The target is a bacterial acylphosphatase.

Target sequence: MTATWQIVVHGLVQGVGFRAACVVEARRIGLAGWVRNRRDGTVEAIAHGEAEQLLALCEWMRQGPPGAQVSSCDVDRTWVAELPLKGFEQRASI

Starting nanobody, numbered sequentially along the chain: QVQLVESGGGLVQAGGSLRLSCAASGSTSRLYVMGWYRQAPGKQRELVAAISRSGMTTYADSVKGRFTLSRDNAKNTVYLQMNSLKPEDTAVYYCNVLQGTKYWGQGTQVTVSS

None of these binders has been made or tested, so every structure and binding effect is a prediction.

## Positions 30 and 58

The binder's R30, in CDR1, forms a salt bridge with target E25 while sitting near the like charge of R28. Its T58, in CDR2, rests against target A51. What does R30Y+T58P do?

The mutant is predicted to bind far worse, and the starting design remains the reference. No reliable bound structure emerges. Tyrosine gives up the salt bridge and proline constrains the backbone, so either edit could be responsible.

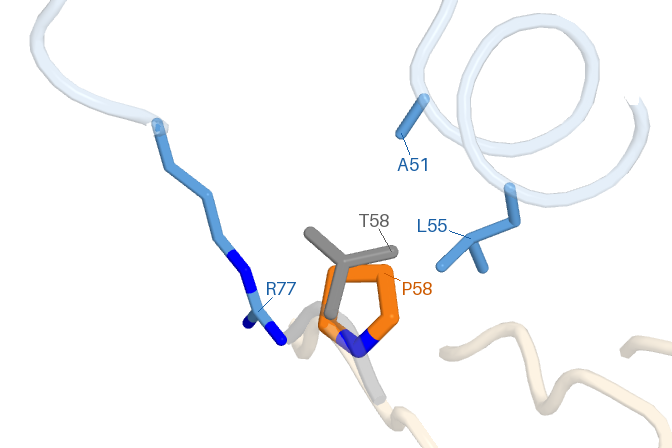
T58P beside target A51, L55 and R77, with the old side chain in gray, the new one in orange and target residues in blue. Only one of the repeated predictions is pictured each time, with dashes for its possible hydrogen bonds; a bond that most other predictions lack is treated as absent in the text.

## Positions 32 and 33

In CDR1, Y32 leans on target E59, and V33 lies across the target's helical residues E52, L55 and A56. How does the smaller pair, Y32F+V33A, fare?

It is expected to reduce affinity and is set aside. F32 has no lasting contact, and A33 reaches only target E52. Alanine is probably too short to cover this stretch of helix, though the missing tyrosine hydroxyl may also matter.

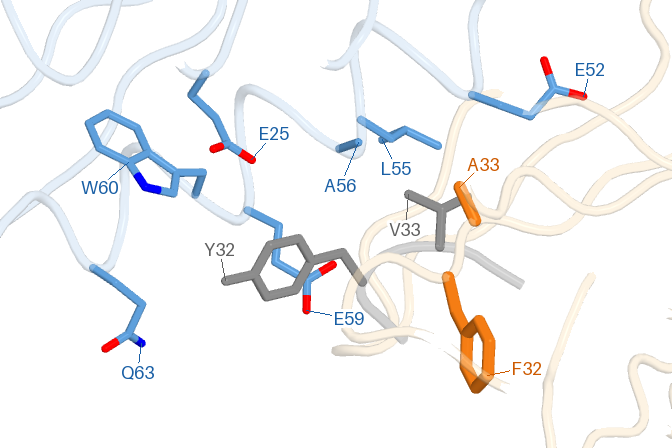
Y32F+V33A with target E52, L55, A56 and E59 among the residues drawn.

## Positions 52 and 100

The binder's S52, in CDR2, hydrogen-bonds to target E59, while G100 in CDR3 only grazes target R28. What happens with two aromatic rings, S52Y+G100W?

The pair is computed to be highly unfavorable, and the reference stands. The complex cannot be modelled with confidence. Both edits put bulk where there was very little, so crowding is plausible at either site.

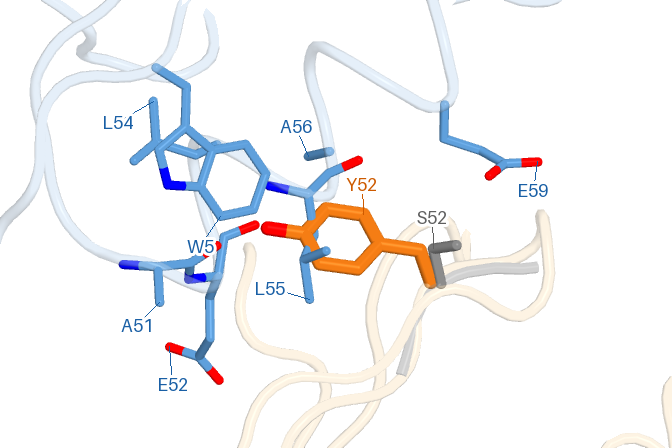
S52Y laid onto the reference's pose, near target E52, L55, A56 and E59.

## Positions 52 and 96

S52Y+N96V replaces the same serine along with N96, a CDR3 residue that hydrogen-bonds to target E52. Does a different partner edit change the answer?

This mutant is also predicted to bind much worse and is dropped, again without a dependable pose. The shared S52Y is the natural suspect, since tyrosine probably cannot fit where serine reaches target E59. It is never tried alone, however.

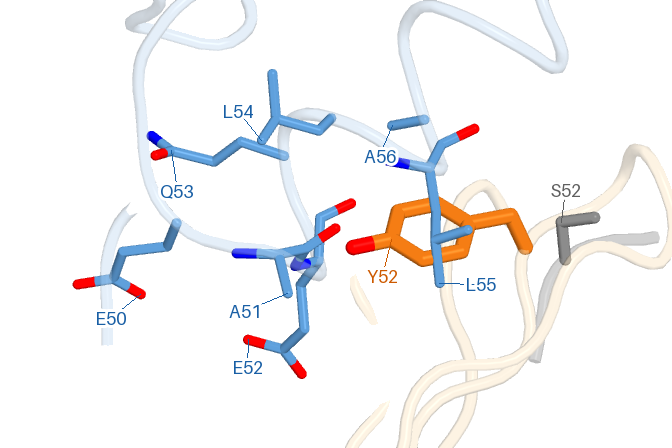
S52Y laid onto the reference's pose, near target A51, E52, L55 and A56.

## Positions 51 and 96

The binder's I51, in CDR2, brushes target L55. What follows from I51F+N96K, which also replaces the asparagine bonded to target E52 with a positive charge?

Affinity is expected to fall, so neither edit stays. F51 remains peripheral. K96 forms a salt bridge with target E52, but the binder's K102 loses its own bridge to that residue, and L98 loses its packing. The new lysine seems to displace an existing interaction instead of adding one.

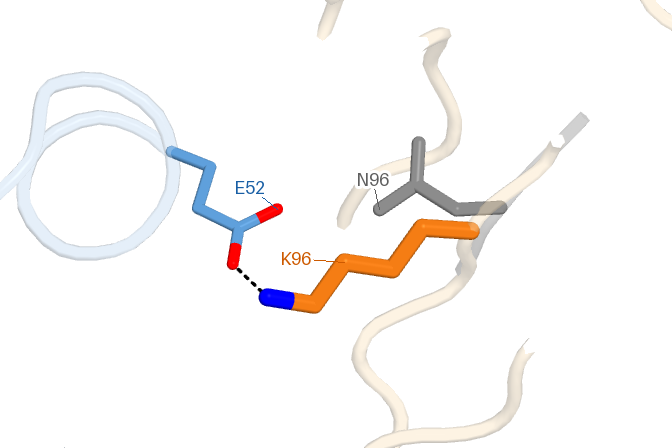
N96K beside target E52.

## Positions 51 and 98

In CDR3, L98 sits against target E52 and Q53, while I51 has only its faint contact with target L55. How does I51L+L98Q compare?

It is predicted to bind worse, leaving the reference unchanged. L51 stays marginal, and Q98 only skims target I29, E52, Q53 and A56. The binder also loses N96's hydrogen bond and Y37's packing on target E52. Glutamine may disturb its neighbors, though I51L could contribute.

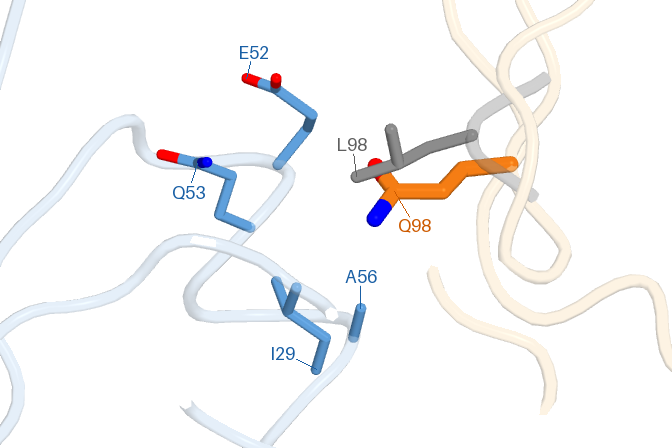
L98Q among target I29, E52, Q53 and A56.

## Positions 33 and 58

The binder's V33 covers target E52, L55 and A56, and T58 touches target A51. What comes of making both more polar with V33T+T58D?

The combination is computed to be unfavorable and is discarded. T33 hydrogen-bonds to the backbone of target E52 but loses A56. D58 leaves target A51, meets W5 and L55, and forms a salt bridge with R77. Placing polar groups against this largely nonpolar patch may cost more in shed water than the new bonds repay.

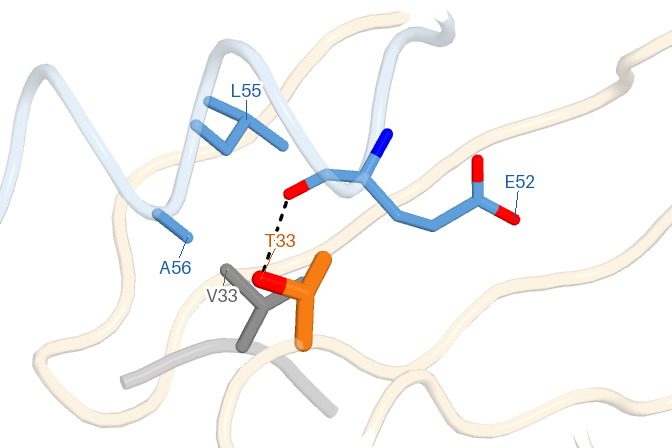
V33T beside target E52, L55 and A56.

## Positions 53 and 96

R53, in CDR2, lies against target E59, and the binder's N96 hydrogen-bonds to target E52. What if R53Y+N96L replaces both?

The mutant is predicted to bind better and becomes the reference. Y53 keeps the packing on target E59, while L96 makes only light contact with E52. The binder's Y32 gains contact with target W60 and a hydrogen bond to Q63, and M56 reaches target W5. Better packing nearby may outweigh the lost hydrogen bond, but neither edit can be credited alone.

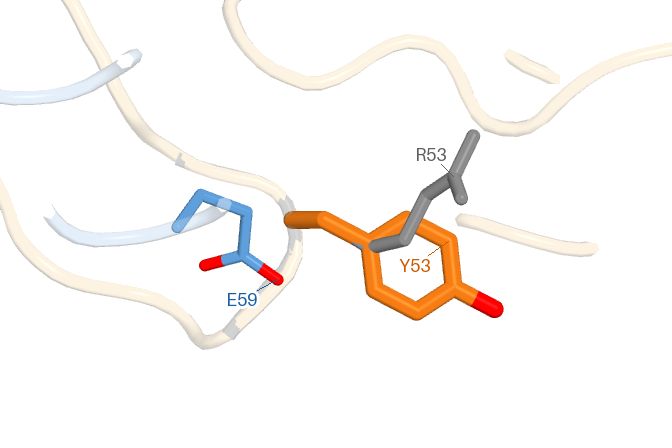
R53Y beside target E59.

## Positions 52 and 96 revisited

The binder's S52 still bonds to target E59, and L96 sits at the edge of target E52. What does the slightly larger pair S52T+L96F do?

Binding is predicted to be about the same, so the reference is kept. T52 preserves the hydrogen bond and packs against target L55 and E59, while F96 meets E52. These gains may be offset as the binder's Y32 loses target W60 and Q63, and Y53 loses E59. Position 52 appears to tolerate an extra methyl group.

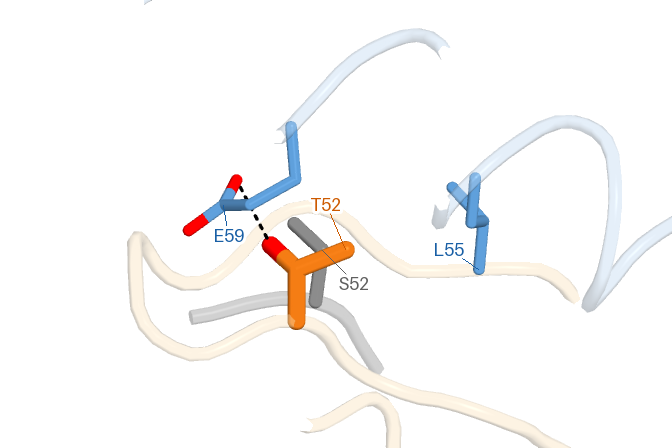
S52T beside target L55 and E59.

## Positions 57 and 98

T57, in CDR2, hydrogen-bonds through its backbone to target R77, and the binder's L98 contacts target E52 and Q53. Where does T57I+L98S lead?

The pair is expected to enhance affinity, and both edits join the reference. I57 retains the backbone bond, while S98 scarcely touches target E52 and A56. The binder's T58 gains a hydrogen bond to target R77 and Y32 reaches A56, though Y32 and Y37 each lose a hydrogen bond. The contacts do not clearly explain the gain, but leucine at 98 seems dispensable.

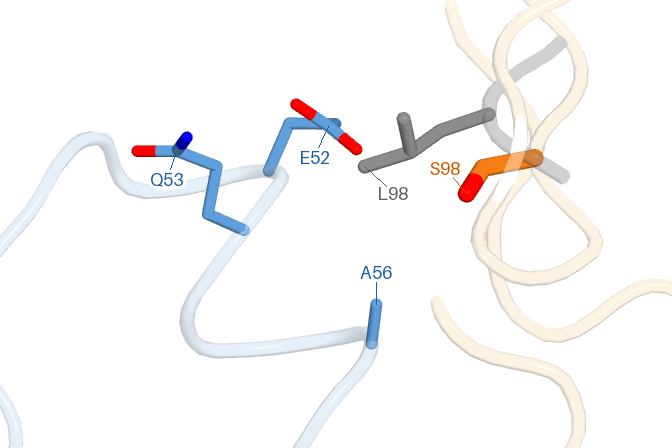
L98S near target E52, Q53 and A56.

## Positions 50 and 99

A50, in CDR2, only just reaches target L55, and Q99 in CDR3 has a backbone hydrogen bond with target R28. What is the effect of A50V+Q99Y?

It is computed to be favorable, making this mutant the new reference. V50 nestles against target A51, E52 and L55. Y99 hydrogen-bonds to target E25 and lies across R28, I29 and A56. The binder's L31 takes over from Y32 on target E59 and W60, and Y37 regains its bond to E52. Both larger side chains probably cover surface that was underused.

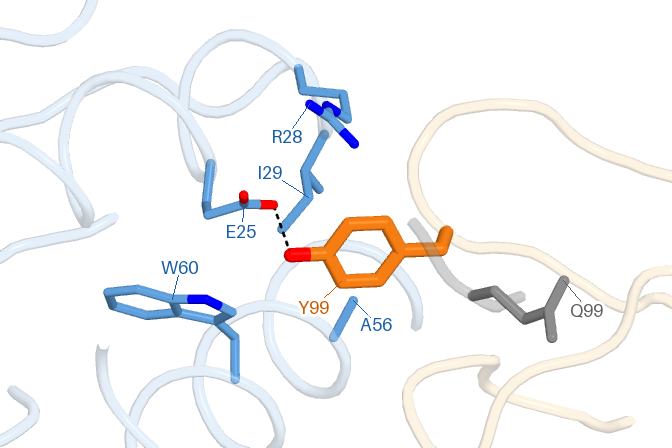
Q99Y among target E25, R28, I29, A56 and W60.

## Positions 58 and 99

The binder's T58 now touches target A51 and bonds to R77, while Y99 spans target E25, R28, I29 and A56. How does T58V+Y99P fare?

This mutant is predicted to bind worse and is not kept. V58 gives up the hydrogen bond but packs against target W5, A51 and L55. P99 makes no consistent contact. Losing the tyrosine's broad footprint is the likelier cause.

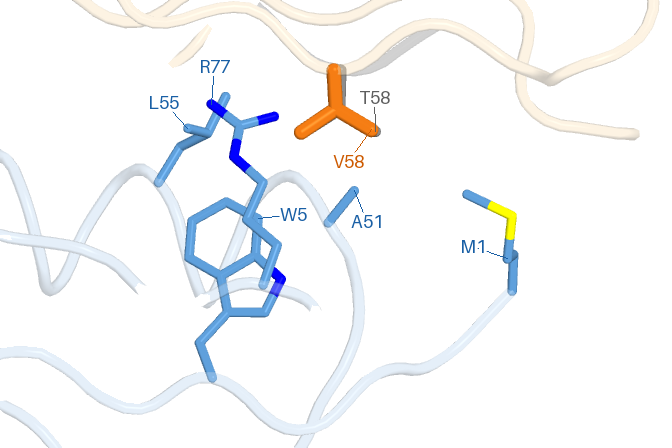
T58V near target W5, A51, L55 and R77.

## Positions 30 and 58 revisited

In the reference, R30 no longer pairs with target E25 and merely brushes E59 and Q63. What about R30K+T58V, which again removes the hydroxyl bonded to target R77?

Affinity is expected to be essentially unchanged, and the reference stays. K30 hardly touches target E59, and V58 again meets target W5, A51 and L55. Valine's packing seems a fair trade for threonine's hydrogen bond, which points to Y99P as the problem in the previous mutant.

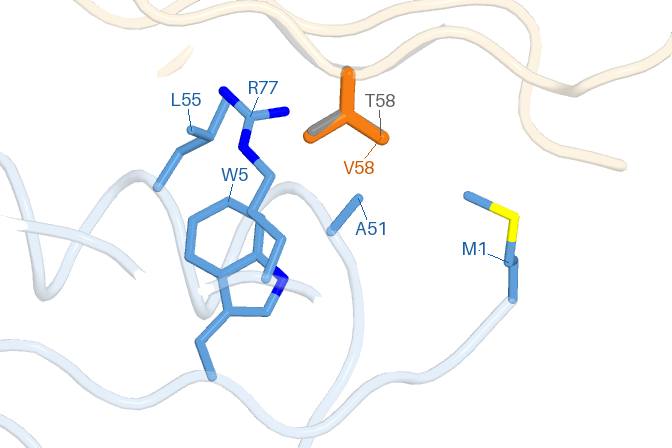
T58V with target W5, A51, L55 and R77.

## Positions 31 and 53

L31, in CDR1, rests on target E59 and W60, and the binder's Y53 also lies against E59. What happens when L31V+Y53H shrinks both?

Predicted binding is far worse, and the edits are dropped. V31 loses steady contact, H53 still reaches target E59, and the binder's M56 loses target V75. Valine is probably too short to do leucine's job, though histidine may share the blame.

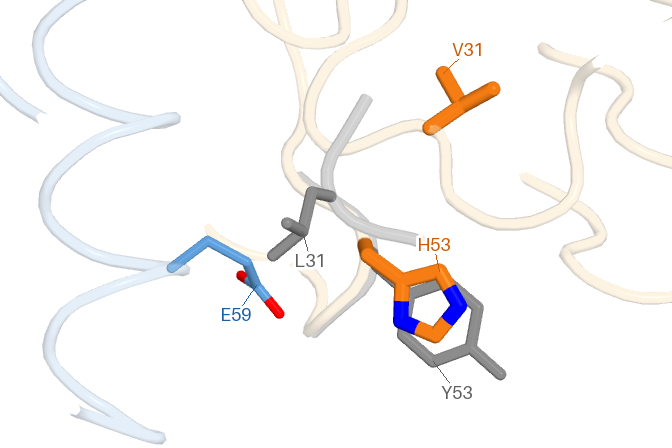
L31V+Y53H beside target E59, with the earlier binder laid onto the new pose.

## Positions 50 and 99 revisited

The binder's V50 covers target A51, E52 and L55, and Y99 reaches target E25, R28, I29 and A56. What does V50N+Y99A do?

It is expected to reduce affinity sharply, so the reference holds. N50 only grazes target E52 and L55, and A99 has just a backbone hydrogen bond with R28. The binder's L31 also leaves target E59 and W60 as Y32 returns to E59. This largely undoes the packing that came with A50V+Q99Y, supporting the value of that pair.

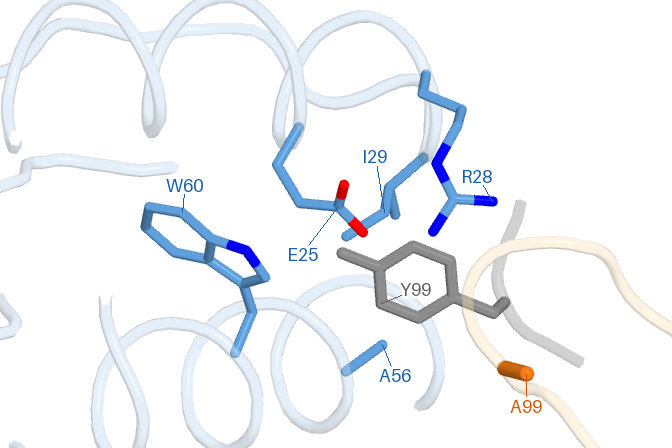
Y99A near target E25, R28, I29, A56 and W60.

## Positions 53 and 96 revisited

The binder's Y53 lies against target E59, and L96 now packs against target E52. How does Y53R+L96P, which restores the original arginine, compare?

The mutant is computed to be strongly unfavorable and is set aside. R53 makes only slight contact with target E59, and P96 has no stable contact. The binder's L31 loses target E59 and W60, and Y37 loses its packing on E52. Proline may distort the base of CDR3, although its effect cannot be separated from losing the tyrosine.

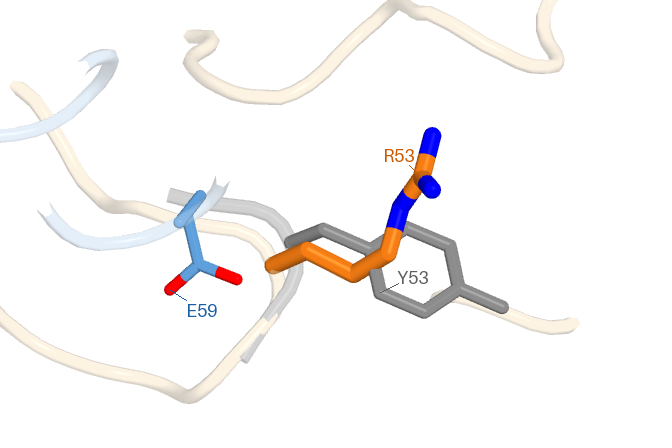
Y53R beside target E59.

## What this target wants

The best design carries A50V+R53Y+T57I+N96L+L98S+Q99Y. It has a confidently modelled interface and is predicted to bind far better than the starting nanobody.

Its sequence: QVQLVESGGGLVQAGGSLRLSCAASGSTSRLYVMGWYRQAPGKQRELVAVISYSGMITYADSVKGRFTLSRDNAKNTVYLQMNSLKPEDTAVYYCLVSYGTKYWGQGTQVTVSS

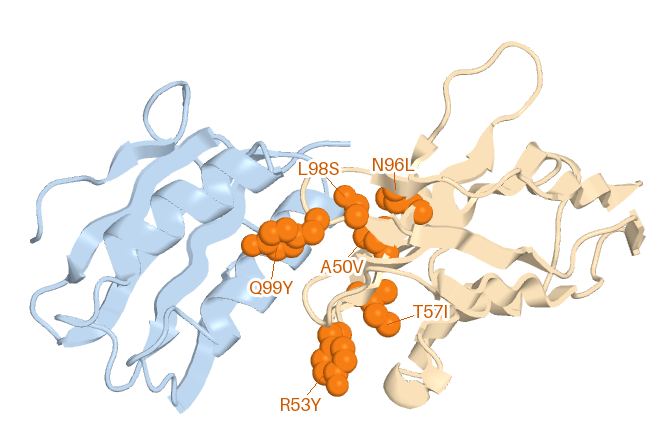
The whole final complex, with the target in pale blue, the binder in pale orange and side chains that differ from the start as orange spheres.

The predictions favor nonpolar cover along the target helix that bears A51, L55, A56 and W60. The binder supplies it with valines at 33 and 50, leucine at 31 and methionine at 56, which also reaches target W5 and V75. Tyrosine suits position 99, where it spans target E25, R28, I29 and A56, and position 53, against target E59.

Polar contacts accompany this packing. The binder's S52 and S54 bond to target E59, with S54 also bonding to R62. Its framework Y37 and CDR3 K102 engage target E52, and the backbone of I57 holds target R77. Serine or threonine appears acceptable at binder position 52, threonine or valine at 58, leucine or phenylalanine at 96, and serine at 98.

Since every edit came with a partner, the warnings are inferences. The predictions argue against tyrosine at 52, smaller or more polar residues at 31, 33 and 50, removing the ring at 99, and proline at 58, 96 or 99. Both mutants that add a salt bridge, through K96 or D58, are predicted to bind worse, so the models favor close packing over extra charge pairs.